# Mutations at the interface between a minibinder and YbeY

Target, the endoribonuclease YbeY from Gemmatimonadota: MRRRCHGSLEAGGAKGAWLPDVGEARGRRGRWILIRVQVQVHSGAAVSETALDRAVRTVLSAEGVSEAEVSLTLLDDPAIAELHGRYLGTQAPTDVLSFALHEDGEPPLGDIYIGHETASRRAAELGVAAGEELLRLAVHGLLHILGYDHPDVGRYESPMFKRQEDLVSRILAEEEAM

Starting binder, 64 residues: QLVSEEEKKRYKRIVKGGKKSFIRQVKKSKGARGLSEEELEEIFEEFLEFRFELFQERIRRLLQ

The predicted pose of the binder on its target:
Amino acid sequence: MRRRCHGSLEAGGAKGAWLPDVGEARGRRGRWILIRVQVQVHSGAAVSETALDRAVRTVLSAEGVSEAEVSLTLLDDPAIAELHGRYLGTQAPTDVLSFALHEDGEPPLGDIYIGHETASRRAAELGVAAGEELLRLAVHGLLHILGYDHPDVGRYESPMFKRQEDLVSRILAEEEAM
Amino acid sequence: QLVSEEEKKRYKRIVKGGKKSFIRQVKKSKGARGLSEEELEEIFEEFLEFRFELFQERIRRLLQ
């Protein structure tokens, strides 16, 4: 099975199909030091670096990943719009962008950029906490790095969306127990 | 807490190895269709610079 990631996210979503991962790319030693997670948030963010770090690690563990490197950065609207336009051709703010930087059969490597201002506006529209929306976007971006995809139409019925919501529910339950 | 020189080398090495995957993803975007391989490589090099600037920003924050 082969997984495919792409960086076009949210406002238009991404189209595609799941590509299975045929390799045993996970680390053979199983040591948790083979998972590197680097999170950068601004002062006053609706979710802590620690909570985002835990969410990323929860997803990687649930997906059976024993070796990976993931960075996650919260950006304001101008910064993420520049990134969006520069590399994907659409100069507009968005809630999340992700880039897979590994080939099939390699340990996952990727970057997640979250537009926290757009995410907060969407959270308010949906009637959910901004912190919950940020965690959801982190899970969404990471699943794309791991090779999940969804159609633009019917995305809420896709395997990726169902997996995303299961993981988000688990993460939120873990945060509540703290 | 401090990012070592070895960690800096590791960071750059890993990102540089992802060129093929990055270019494949960019080619699928509507804004990048029709770009030459040379143009796509320029975009990747610019992305590496952007990533490195973010990495330096993180180091500066950790040192405060």

The binder's two helices lay against the target's β-strands and an adjoining helix. They covered a hydrophobic patch (target L83, Y87, L88, F99, L101, L109 and Y113) bordered by charged residues. All structures and binding effects described here were computed, and none were measured.

Each design was compared with the template, the best sequence up to that point. Residues belong to the binder unless marked as the target's.

## The charged rim and the helix faces

The first design combined E7→D, R10→E, S21→A and R51→A. E7 had no stable contact, R10 and R51 formed salt bridges with target E69 and D111, and S21 hydrogen-bonded to the target's A100–E103 backbone. Computed binding fell sharply, and no reliable binding mode emerged. Removing several polar contacts at once may have been responsible.

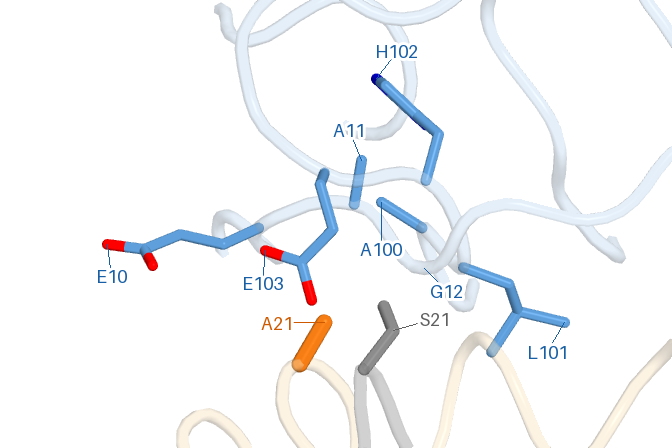
S21→A near target A100–E103, with the old side chain gray, the new one orange and target residues blue. Dashes in these pictures mark polar contacts in a single prediction; a bond that most other predictions lack is treated as absent in the text.

F55→E replaced a helix 2 residue that had no steady partner. The design was predicted to bind more tightly and became the template. E55 formed a salt bridge with target R36, suggesting that an acid suited this basic edge. The binder also shifted, gaining R13 contacts with target E106, P107 and L109 while losing two S21 hydrogen bonds and E46's salt bridge to target R86.

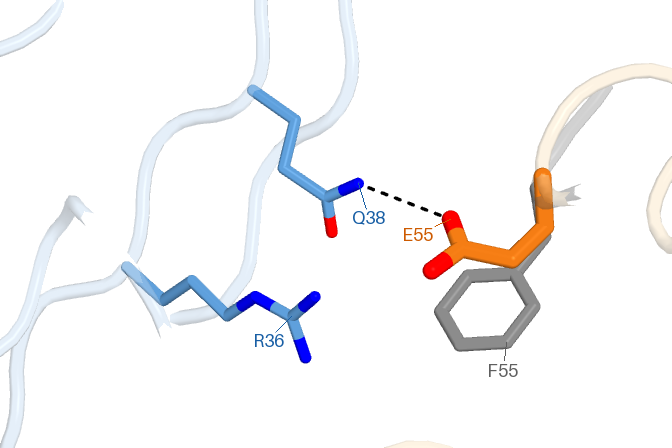
F55→E near target R36 and Q38, with the old binder laid onto the new pose.

G17→K and F50→P altered a glycine that grazed target E103 and a ring that rested on target L83 and Y113. Predicted binding dropped steeply, leaving no dependable pose. Proline probably disturbed helix 2 as well as removing the ring, although the lysine may have contributed.

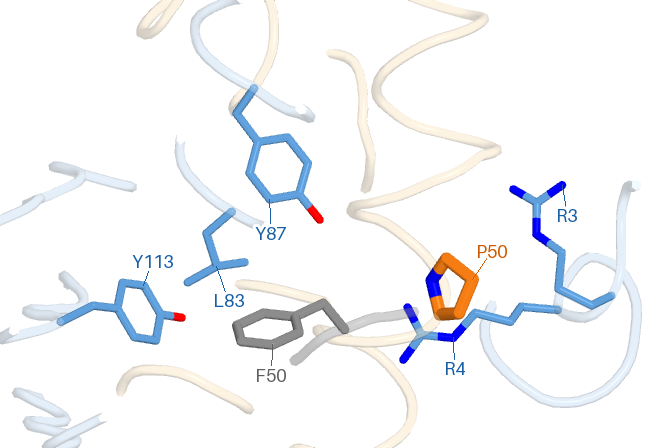
F50→P near target L83, Y87 and Y113, overlaid on the template's pose.

## Helix 1 and the target's loops

S29→A and K30→R lay at the end of helix 1, where S29 touched target L88 and K30 had no regular contact. Computed binding went up, and both mutations were carried forward. A29 stayed against target L88, while R30 lay along target L88 and G89 and hydrogen-bonded to the target R86 backbone. S21 regained its lost bonds as the pose shifted. Arginine's reach and alanine's helix preference could each have helped.

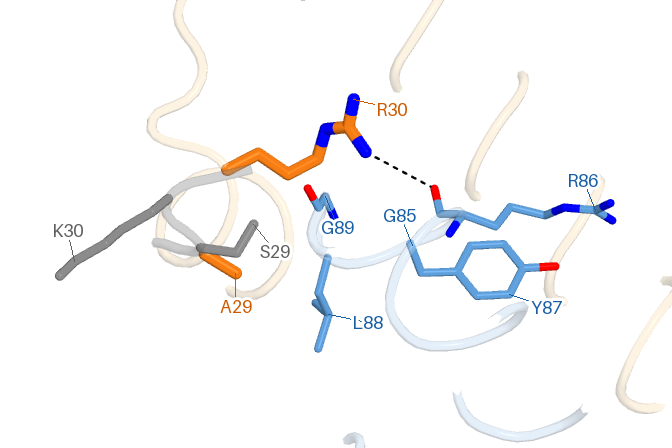
S29→A and K30→R beside target G85–G89.

I14→V shortened a side chain packed against target L101 and L109, and G17→M enlarged one lightly touching target E103 and E106. The pair was predicted to bind more weakly. V14 only brushed target L109, and M17 made marginal contacts, so lost hydrophobic packing was a plausible cause.

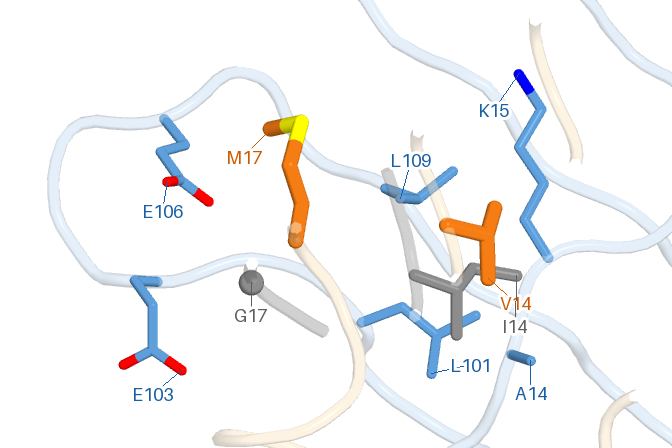
I14→V and G17→M near target L101, E103, E106 and L109.

The next design carried G17→S, K20→P, F22→Q and Q25→L. G17 and K20 lightly touched target E103, F22 sat against target Y87, F99 and L101, and Q25 hydrogen-bonded to the target A100 backbone. A large fall in computed binding followed, with no convincing placement of the binder. A mid-helix proline, a polar group in the hydrophobic patch and a lost hydrogen bond were all possible causes.

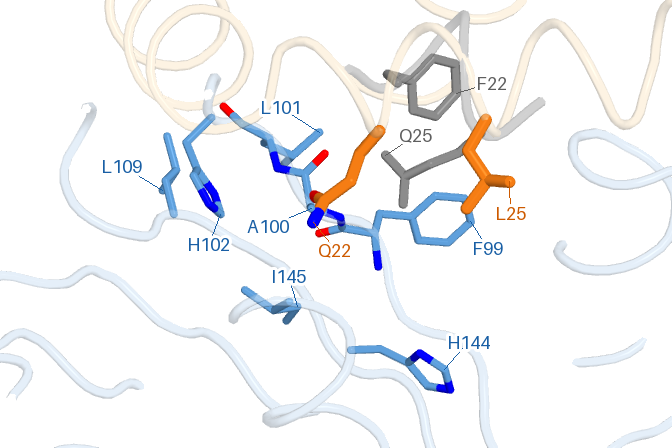
F22→Q and Q25→L near target F99–H102, overlaid on the template's pose.

## The target's central strands and Y87

S21→A and R51→A were then tested as a pair. S21 bonded to the backbone of target A100 and H102, while R51 lay against target L101 and paired with target D111. Computed binding went down. A21 retained a main-chain bond to target E103, but A51 scarcely reached target D111. Either missing side chain could have mattered, and a new salt bridge from E7 to target R36 evidently did not compensate.

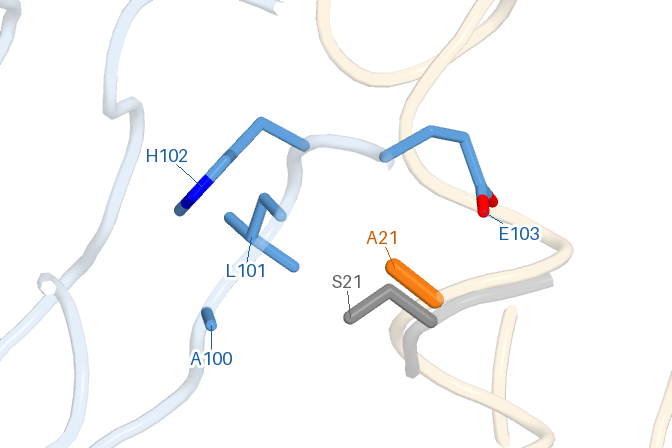
S21→A beside target A100–E103.

I43→L changed the shape of a side chain resting on target Y87. Predicted binding held steady, and the template was retained. In a shifted pose, L43 touched both target Y87 and R86, suggesting that either aliphatic residue fitted.

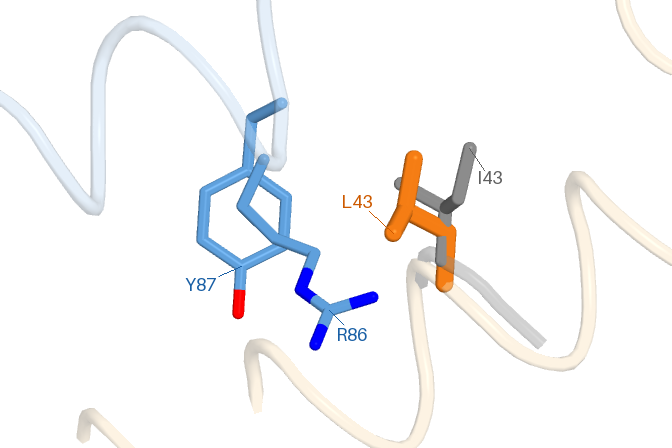
I43→L beside target R86 and Y87.

## Along helix 1

E6→Q, R13→L, K20→M and A29→I came together. E6 and K20 grazed target R36 and E103, respectively, and A29 touched target L88. R13 packed against target P107 and L109 and bonded to the former's backbone. This design was predicted to bind far more weakly. Q6 and L13 had no lasting contacts, while M20 and I29 kept their partners. Losing R13's contacts was the most visible change, but it was not isolated.

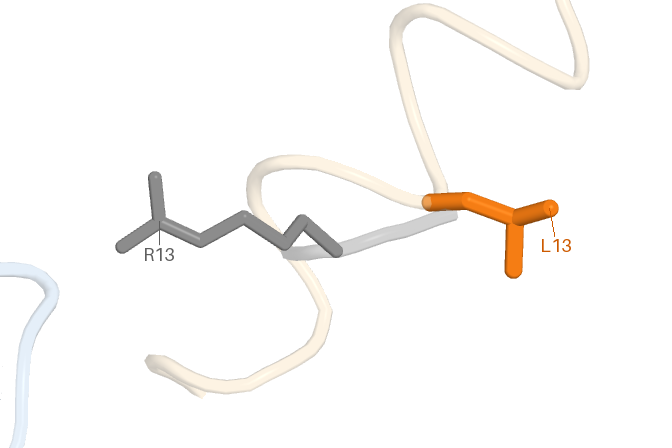
R13→L, with the old binder laid onto the new pose.

G18→L and S21→R added bulk where G18 skimmed target L101 and H102 and S21 bonded to the neighbouring target backbone. Computed binding went down steeply, and no trustworthy pose was found. The larger side chains probably lacked room where helix 1 approached the target so closely.

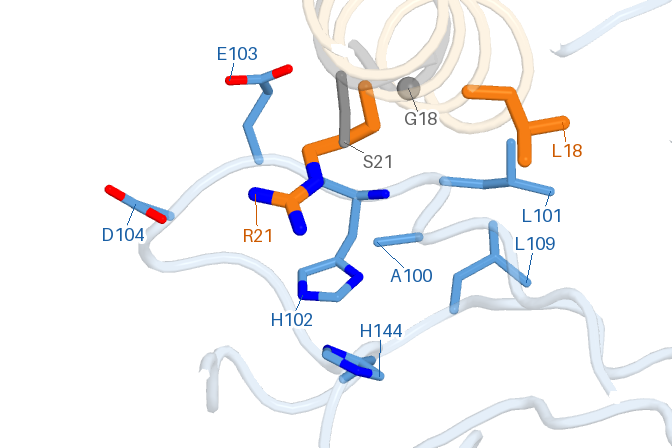
G18→L and S21→R near target A100–D104, overlaid on the template's pose.

S21→N and Q25→W replaced two residues that hydrogen-bonded to the target A100 backbone. Weaker binding was predicted. N21 bonded only to target H102, and W25 packed against target E10–G12, L88 and F99. R24 lost its salt bridge to target E103. The added packing apparently did not make up for the polar contacts lost.

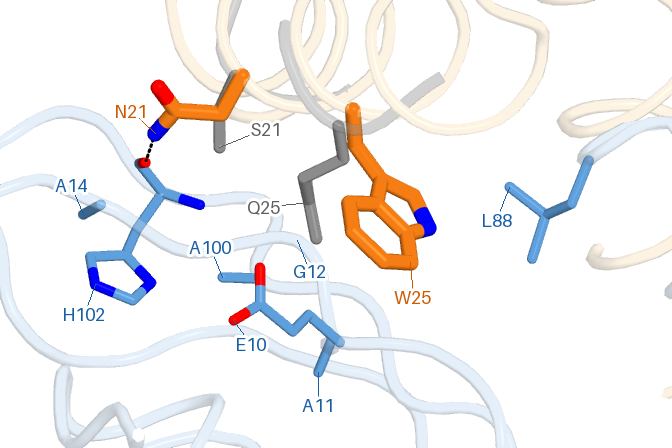
S21→N and Q25→W near target E10–G12, L88, A100 and H102.

S21→A alone removed the hydroxyl facing the backbone of target A100 and H102. Computed binding was essentially unchanged, and the template stayed. A21 made only glancing contacts, so the serine's bonds seemed dispensable. This pointed to R51→A as the main liability in the earlier double-alanine design.

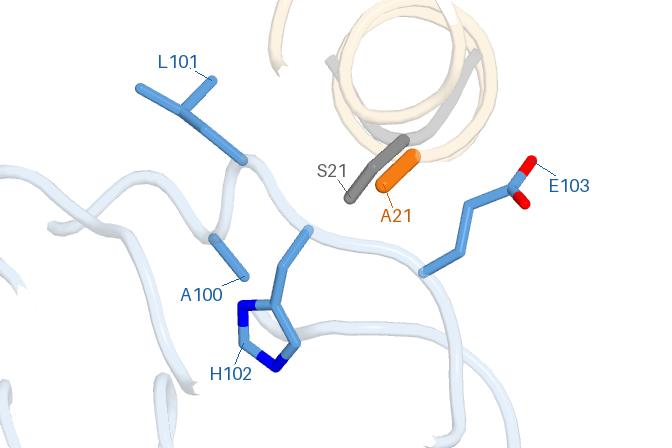
S21→A alone, beside target A100–E103.

## Helix 2 and the amino-terminal region

K28→R and R58→Y changed a lysine paired with target D149 and an arginine lying against target Q38 and Q40. Predicted binding remained about level, and neither was adopted. R28 had no consistent partner, while Y58 kept both glutamine contacts. These peripheral positions appeared tolerant, although opposing effects could have cancelled.

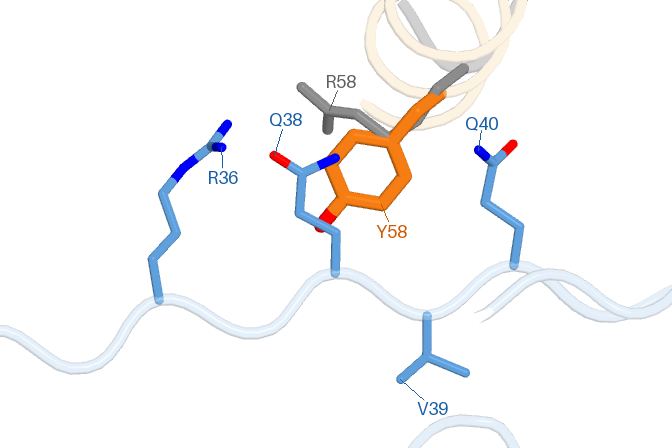
R58→Y beside target Q38 and Q40.

Another design combined V3→F, R10→E, I43→L and E46→D. V3 made no persistent contact, and R10 paired with target E69 but sat near the like-charged target R36. I43 and E46 both contacted target Y87. Computed binding rose, making this the new template.

The binder shifted, bringing F3 and Y11 against target W18. D46 formed a salt bridge with target R86 and an extra hydrogen bond to target Y87, which L43 still touched. E10 had no steady partner. Aromatic packing, the shorter acid's fit and relief of repulsion could all have contributed, whereas I43→L alone had been neutral.

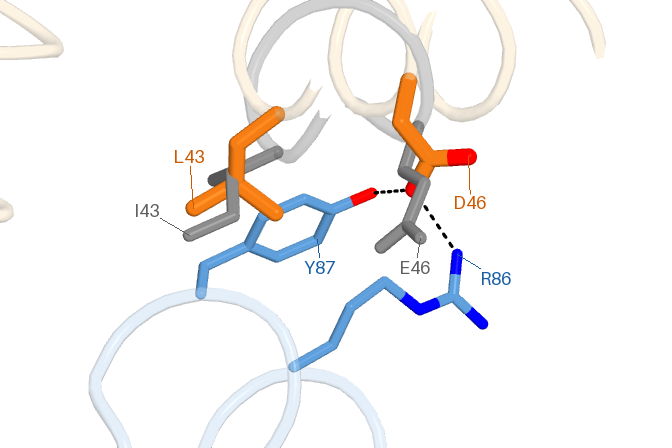
E46→D and I43→L beside target R86 and Y87, with the old binder laid onto the new pose.

G18→S and L54→F enlarged a glycine grazing target L101 and a leucine that touched target T73 and made a main-chain bond to target Q40. The design was predicted to bind more weakly. S18 bonded to the target L101 backbone, while F54 still touched target T73 but lost the other bond. The pose moved, perhaps to accommodate the extra bulk at either position.

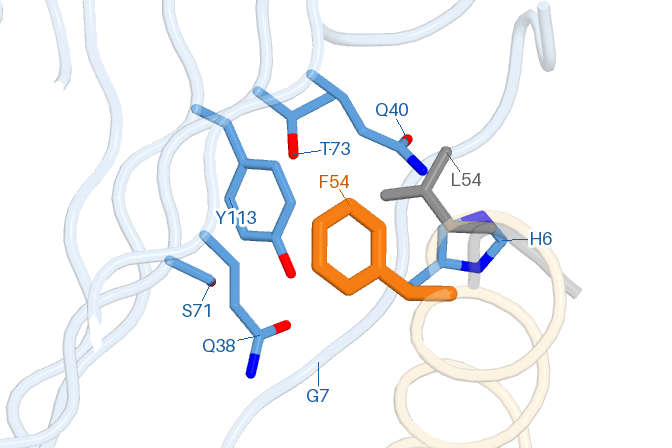
L54→F near target Q40, T73 and Y113.

I14→S and V15→F changed adjacent residues, with I14 now touching target A17 and V15 lacking a steady partner. Tighter binding was predicted, and both entered the template. S14 lay against target G16, and F15 reached target L109. The ring probably restored hydrophobic cover that I14 had supplied in earlier poses, though the mutations were not tested separately.

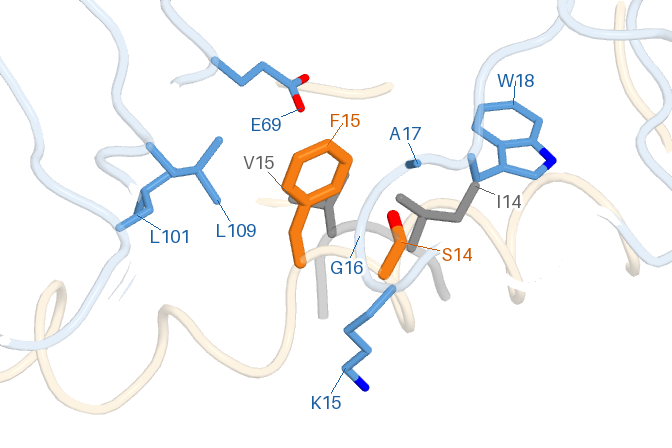
I14→S and V15→F near target G16, A17 and L109.

E49→D and E57→Q altered two helix 2 acids with no stable target contacts. Computed binding did not appreciably move, and the template was kept. D49 remained unengaged and Q57 just reached target Q40, consistent with both lying outside the main interface.

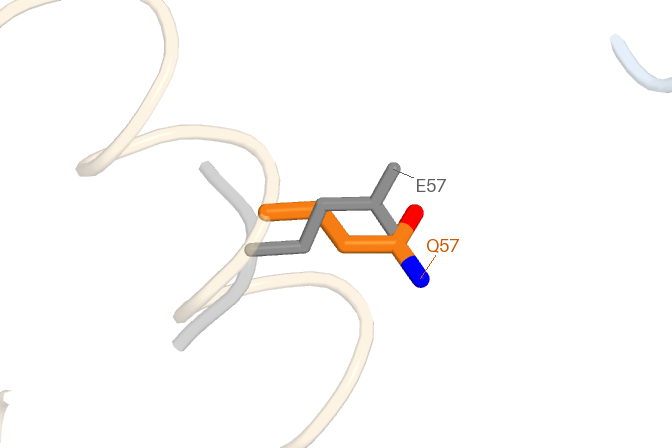
E57→Q, with no target residue close enough to be drawn.

## The resulting interface

The best design carried V3→F, R10→E, I14→S, V15→F, S29→A, K30→R, I43→L, E46→D and F55→E. It was predicted to bind far more tightly than the starting binder, with a confidently modelled interface.

Its sequence: QLFSEEEKKEYKRSFKGGKKSFIRQVKKARGARGLSEEELEELFEDFLEFRFELEQERIRRLLQ

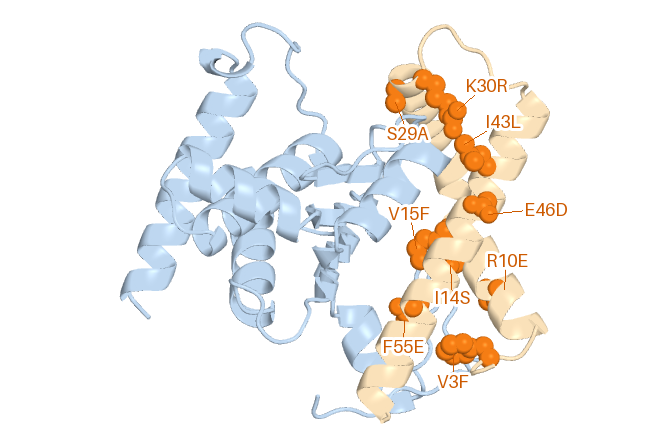
The final complex, with the target pale blue, the binder pale orange and side chains that differ from the start shown as orange spheres.

## What the target favors

The predictions favored an aromatic core, with F22 and F47 against target Y87, F99 and L101, and F50 against target L83 and Y113. These rings were retained throughout but never tested singly. Further aromatics at positions 3, 11 and 15 covered target W18 and L109, while position 43 accepted isoleucine or leucine.

Around that core, the favored polar residues were R51 opposite target D111, D46 opposite target R86, and R30 and Q25 facing target backbone. Glutamate was preferred to phenylalanine at position 55, although its salt bridge to target R36 was absent from the final model.

The predictions also favored small residues near the target's A100–E103 segment: glycine at 17 and 18, and serine or alanine at 21. They argued against added bulk there, prolines within the helices and truncation of R51, though most of that evidence came from combined mutations.